# Minibinder designs against an avidin family protein

The target was an avidin family protein.

Target sequence: MSIYVSTSSAHVVLERWSIREAGNGQRHFVGFSILDCDGRVSTPIRSFDPVARTGTTASGSTYQLVGRAGHDKDAEYVWSHAAKAWNIETWKDVTQDLVPDWRQGLAVDKPVQDD

Starting binder sequence: QLKFEFDEDEDVTLKSVISFMIIVLKKLKGKEAKKAIKYLKKVKKEGKKKKKKRSYQFKEFEYIEKLLQ

Predicted starting complex, target first:
Amino acid sequence: MSIYVSTSSAHVVLERWSIREAGNGQRHFVGFSILDCDGRVSTPIRSFDPVARTGTTASGSTYQLVGRAGHDKDAEYVWSHAAKAWNIETWKDVTQDLVPDWRQGLAVDKPVQDD
Amino acid sequence: QLKFEFDEDEDVTLKSVISFMIIVLKKLKGKEAKKAIKYLKKVKKEGKKKKKKRSYQFKEFEYIEKLLQ
Repeated sequence: MSIYVSTSSAHVVLERWSIREAGNGQRHFVGFSILDCDGRVSTPIRSFDPVARTGTTASGSTYQLVGRAGHDKDAEYVWSHAAKAWNIETWKDVTQDLVPDWRQGLAVDKPVQDD
Repeated sequence: QLKFEFDEDEDVTLKSVISFMIIVLKKLKGKEAKKAIKYLKKVKKEGKKKKKKRSYQFKEFEYIEKLLQ
């Protein structure tokens, strides 16, 4: 059965985010979109700046990751369906590999690095 | 087996998953499908507003998925 449901490309701000790597080597942002109030899974990442924690994806959307990395229950449910749809049989969380400072949030209520 | 088909150029959201479920449920008959549609529309409407917490349980989503098989 083929049912098409689309979302628009946009600038996306994620909290409680993580980065998943599929078996084919493609990577995806997973997290809660603050601006849309919605769990979200990106198309494959095209570029990622781990210092600024910004990226672009195949859909043309731009992503900003804020706060510390984590898991959002809505986004996890979405990931389960996206993985099925994209035939991703195995994947791993590569957040710590790509962002060793993942416990330290960016754009938070107070600057951590000045302390 | 039910498998959502998302455009490879589109991000996937909870709203898009819910919309897919509603489309498939509308093809079914019976009160269980009608109840599921009503519930999913409520959840989708909540997602259009800022909320501090979700008001739904993923056990209900798993049940609805069984209706679709």

All structures and binding outcomes described here were computed, not measured.

## Design 1: K51R

The binder's loop residue K51 had no lasting contact with the target. Replacing it with arginine left predicted binding essentially unchanged, and the starting sequence remained the running best. R51 formed a salt bridge with target D74, but binder Y56 stopped packing against that aspartate, so gain and loss may have cancelled.

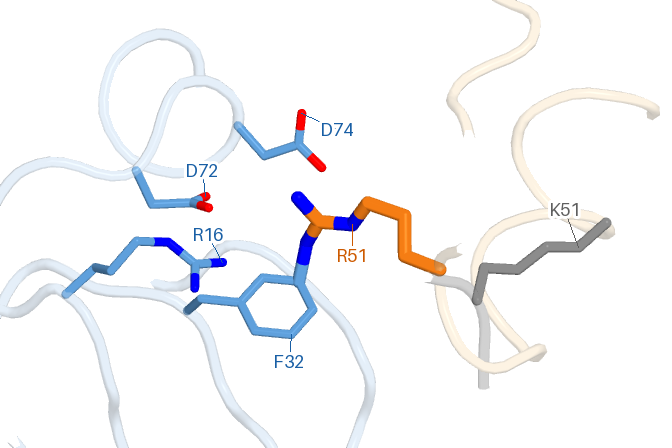
K51R with target R16, F32, D72 and D74, showing the old side chain in gray, the new one in orange and target residues in blue. In every panel, a dashed line is a polar contact in that particular model; some don't hold up in repeat predictions, and the text doesn't count them.

## Design 2: K48F

K48, another binder loop residue without a steady target contact, became phenylalanine. Predicted affinity rose, and this design became the running best. F48 packed against target D38, as did binder T13, while binder K15 lost its salt bridge to D38. The ring probably covered this part of the target better than a flexible lysine, enough to outweigh the lost charge pair.

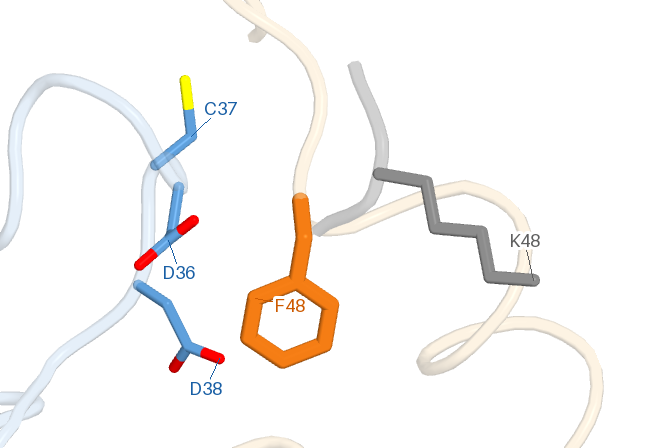
K48F beside target D36, C37 and D38.

## Design 3: S16T

In the binder's first helix, S16 only grazed target V5 and T7. Threonine here improved predicted binding, and S16T joined K48F in the running best. T16 made no persistent target contact, so the contacts did not explain the gain.

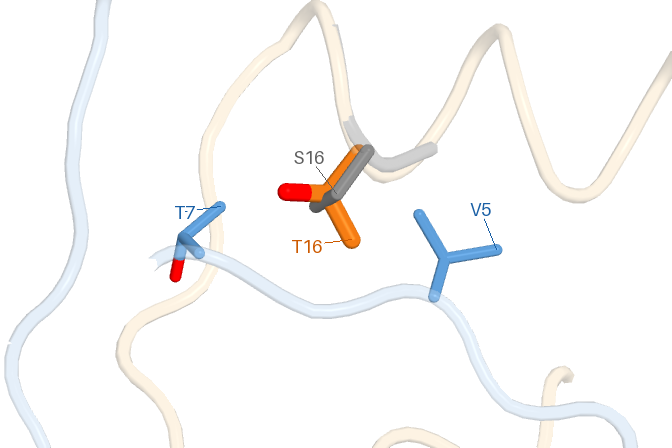
S16T with target V5 and T7.

## Design 4: F58H

F58, in the binder's third helix, lay against target K73, D74 and Y77. Its replacement by histidine was computed to be about neutral and was not kept. H58 preserved that packing and hydrogen-bonded to D74, while binder V17 gained contact with target V78. A smaller, polar ring apparently covered this helical surface about as well.

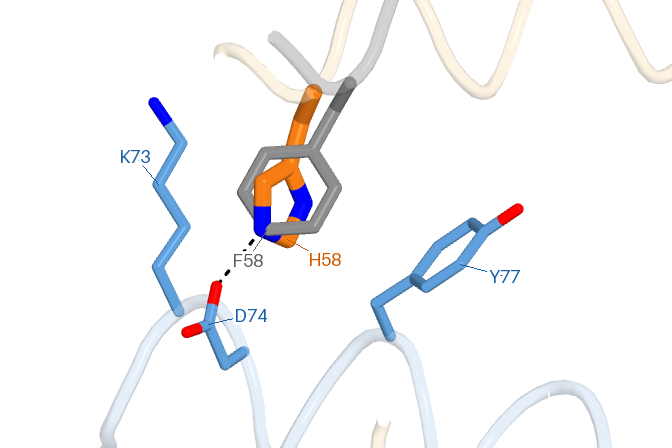
F58H against target K73, D74 and Y77.

## Design 5: K3R

Near the binder's N-terminus, K3 rested on target K84 and hydrogen-bonded to target N87. With arginine in its place, predicted affinity held steady, so the running best stood. R3 kept both interactions and added a hydrogen bond to the K84 backbone. Either long, basic side chain seemed adequate here.

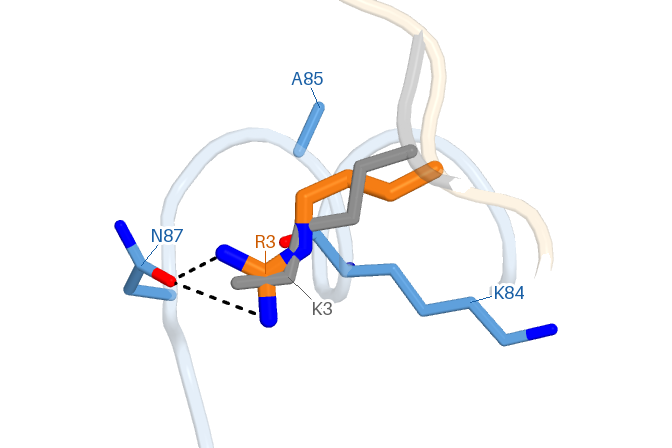
K3R near target K84, A85 and N87.

## Design 6: E8K

The binder's loop residue E8, which brushed target T43, was changed to lysine. The charge reversal made little difference to predicted binding and was not adopted. K8 was just as loosely associated with T43, suggesting that the position was too peripheral for its charge to matter.

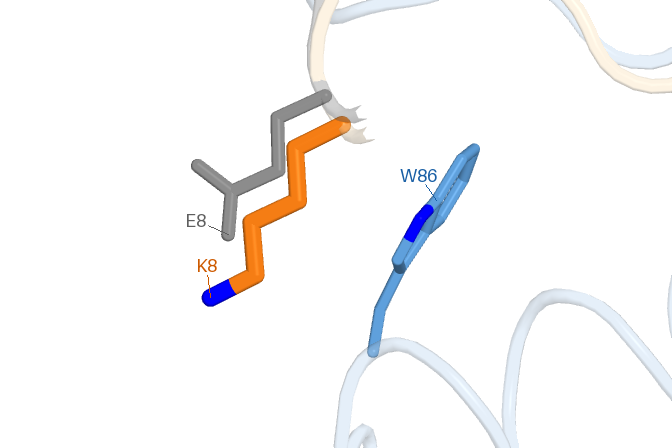
E8K shown with target W86.

## Design 7: F58M

Methionine replaced binder F58, the ring lying across target K73, D74 and Y77. Predicted affinity fell sharply, and F58 was retained. Of those partners, M58 reached only Y77. Binder V17 gained contact with Y77, but binder T13 and F48 came away from target D38, and binder K50 from target C37. Since histidine had been tolerated, a flat ring probably mattered more than hydrophobicity, perhaps by steadying the binder's position across the site.

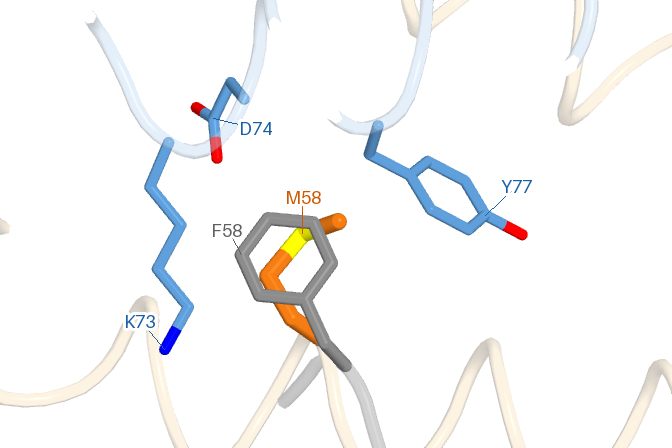
F58M with target K73, D74 and Y77.

## Design 8: E62D

E62, in the binder's third helix, had no regular target partner and was shortened to aspartate. By the model, the design was about as likely to bind, and the running best did not change. D62 kept the negative charge and only skimmed target Y77, probably too lightly to contribute.

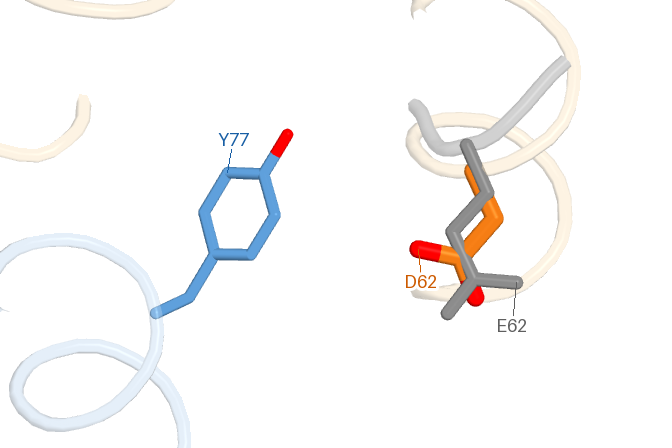
E62D near target Y77.

## Design 9: D7S

Serine replaced the binder's loop residue D7, which lacked a stable target contact. Predicted binding was much the same, and the replacement was set aside. The backbone of S7 hydrogen-bonded to target W86, but such a bond in an exposed loop may merely have replaced one with water.

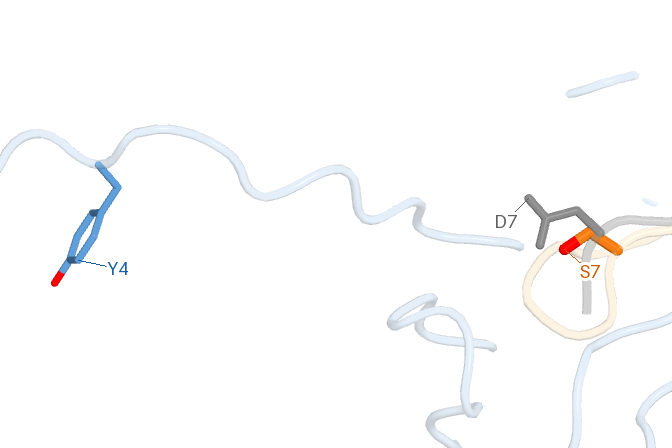
D7S shown with target Y4.

## Design 10: K51Q

Binder K51, which made no steady contact with the target, became glutamine. Predicted affinity barely moved, and lysine stayed. Q51 found no lasting partner either. The similar results for lysine, arginine and glutamine suggested that this position did not need a positive charge.

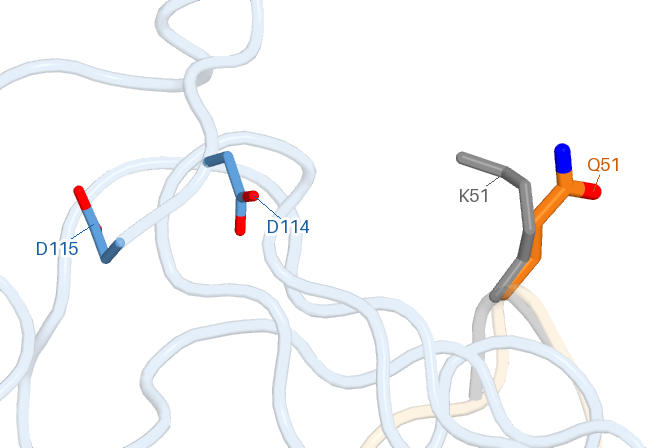
K51Q with target D114 and D115.

## Design 11: D11Q

The binder's loop residue D11 packed against target R40 and S42 and formed a salt bridge with R40. It also hydrogen-bonded to target S59, S61 and Y63 and to the T43 backbone. Replacing it with glutamine left predicted binding about unchanged, and D11 remained in the running best.

Q11 kept only the packing against R40. The contacts did not explain why losing this network cost so little, although the penalty for stripping water from a carboxylate can offset the bonds it makes.

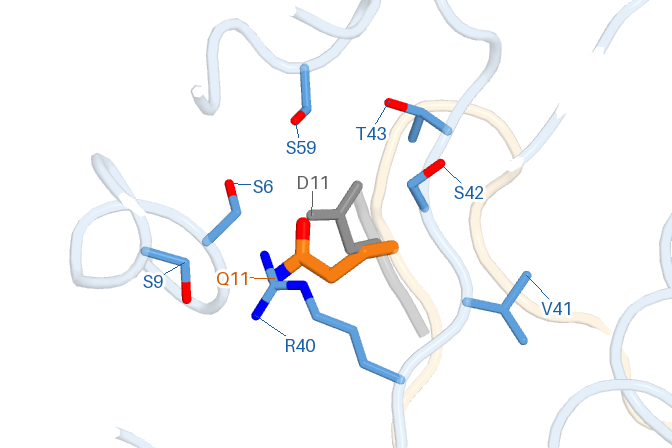
D11Q among target S6, S9, R40, V41, S42, T43 and S59.

## Design 12: F48W

Binder F48, which rested against target D38, was enlarged to tryptophan. This was computed to be unfavorable, and phenylalanine was kept. W48 packed against both target C37 and D38 and hydrogen-bonded to D38. These extra contacts did not account for the decline; the bulkier ring may have been harder to accommodate in the loop.

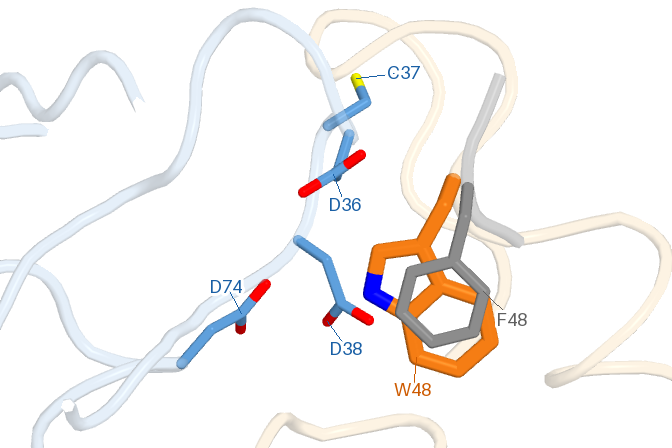
F48W with target D36, C37, D38 and D74.

## Design 13: F48K

Binder F48, the ring against target D38, was returned to lysine, this time with T16 present. Predicted binding was reduced, so the running best kept F48. K48 had no steady target contact, binder T13 lost its packing on D38, and binder K50 left target C37. This supported the idea that phenylalanine helped seat neighboring binder residues, which lysine did not do despite the acidic surface nearby.

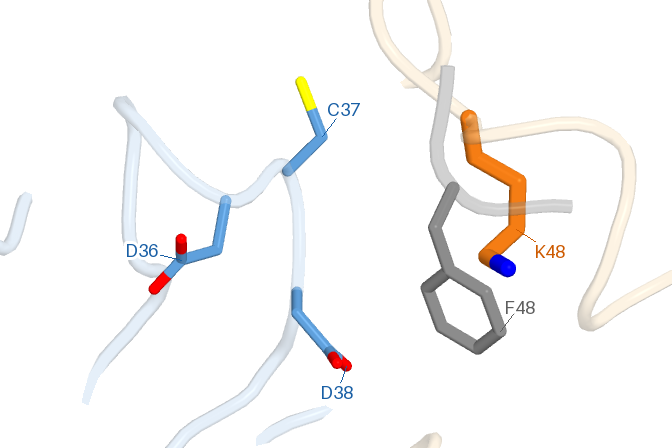
F48K beside target D36, C37 and D38.

## Design 14: F58Y

Tyrosine was substituted for binder F58, whose ring met target K73, D74 and Y77. Predicted affinity stayed level, and the replacement was not carried forward. Like histidine, Y58 maintained the packing and added a hydrogen bond to D74. The ring again appeared to be the important feature, with no evident benefit from the added bond.

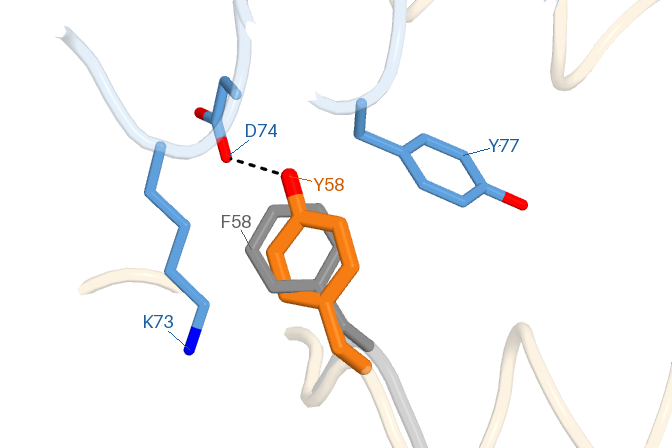
F58Y against target K73, D74 and Y77.

## Design 15: V17H

V17, in the binder's first helix, packed against target H81. With histidine there, the design was far less likely to bind, by the model, and valine stayed. H17 touched target Y77 and H81, but binder F4 lost H81, and binder K3 lost both target K84 and N87. The larger, polar side chain probably crowded the site and displaced the binder's N-terminal segment.

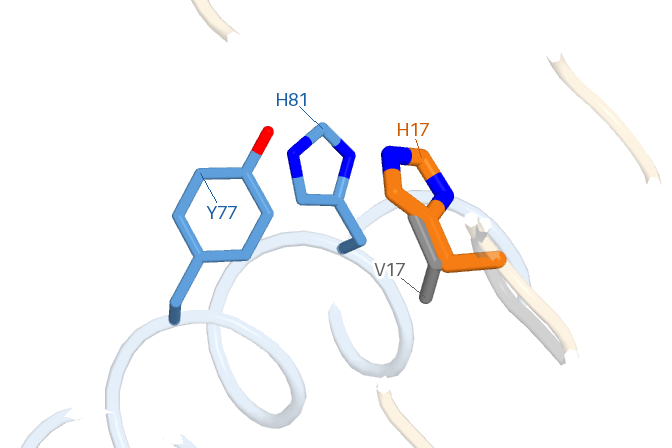
V17H with target Y77 and H81.

## Design 16: E5K

The binder's N-terminal loop residue E5 had no consistent target contact and was replaced with lysine. No appreciable change in binding was predicted, and the running best was left as it was. K5 also stayed clear of the target, which likely explained the indifference to charge.

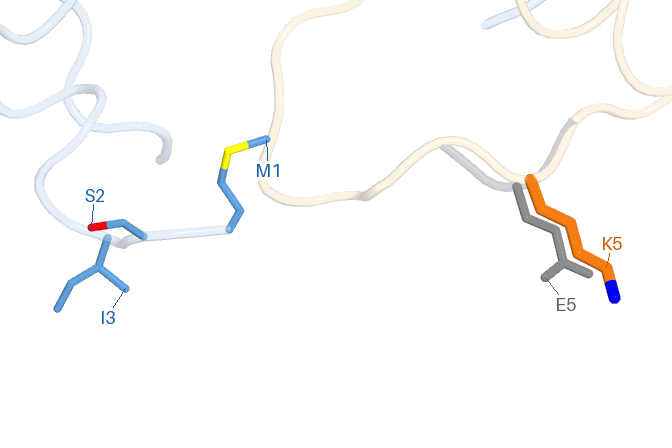
E5K shown with target M1, S2 and I3.

## Design 17: M21Y

M21, in the binder's first helix, lay against target Y77 and was replaced with tyrosine. Predicted affinity fell, and methionine was retained. Y21 still packed against Y77 and hydrogen-bonded to target Y77 and H81, while binder E65 lost its hydrogen bond to H81. The rigid ring may have competed with an existing partner where flexible methionine had left room.

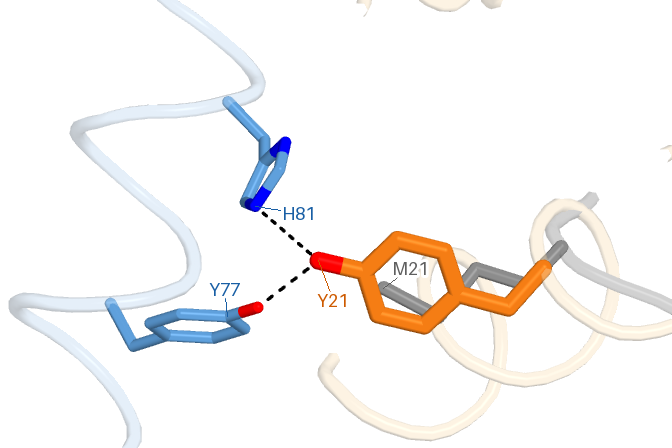
M21Y with target Y77 and H81.

## The best design

The best design overall was design 3, which carried K48F and S16T and had improved predicted binding relative to the start. Its interface was modelled with confidence.

Final binder sequence: QLKFEFDEDEDVTLKTVISFMIIVLKKLKGKEAKKAIKYLKKVKKEGFKKKKKRSYQFKEFEYIEKLLQ

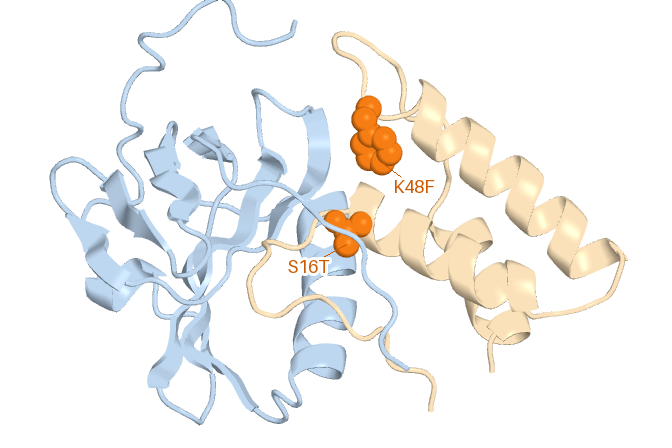
The whole final complex, with the target in pale blue, the binder in pale orange and the side chains that differ from the start as orange spheres.

## What the predictions favored

Much of the modelled interface lay along the target's helical surface from K73 to W86. The predictions favored an aromatic ring at binder position 58 against target K73, D74 and Y77, with phenylalanine, histidine and tyrosine performing alike. They preferred compact valine to histidine at position 17, against target H81, and flexible methionine to tyrosine at position 21, against target Y77. Binder F4, F6, R54, Y56, F61 and E65 also engaged this surface but were never varied.

Along the target's C37 to V41 strand, binder V12 and L14 made backbone hydrogen bonds to V41 and G39 while packing against the target helix; these positions were also untested. Beside target D38, the predictions favored phenylalanine at binder position 48 over both lysine and tryptophan. They also favored threonine over serine at position 16, for no reason visible in the contacts.

The replacements computed to be most harmful, and so most worth avoiding, were methionine at binder position 58 and histidine at 17, both accompanied by lost contacts elsewhere. Binder positions 3, 5, 7, 8, 11, 51 and 62 tolerated the replacements tried. New hydrogen bonds and salt bridges did not by themselves raise predicted affinity; the predictions generally favored side chains whose size and shape preserved the surrounding packing.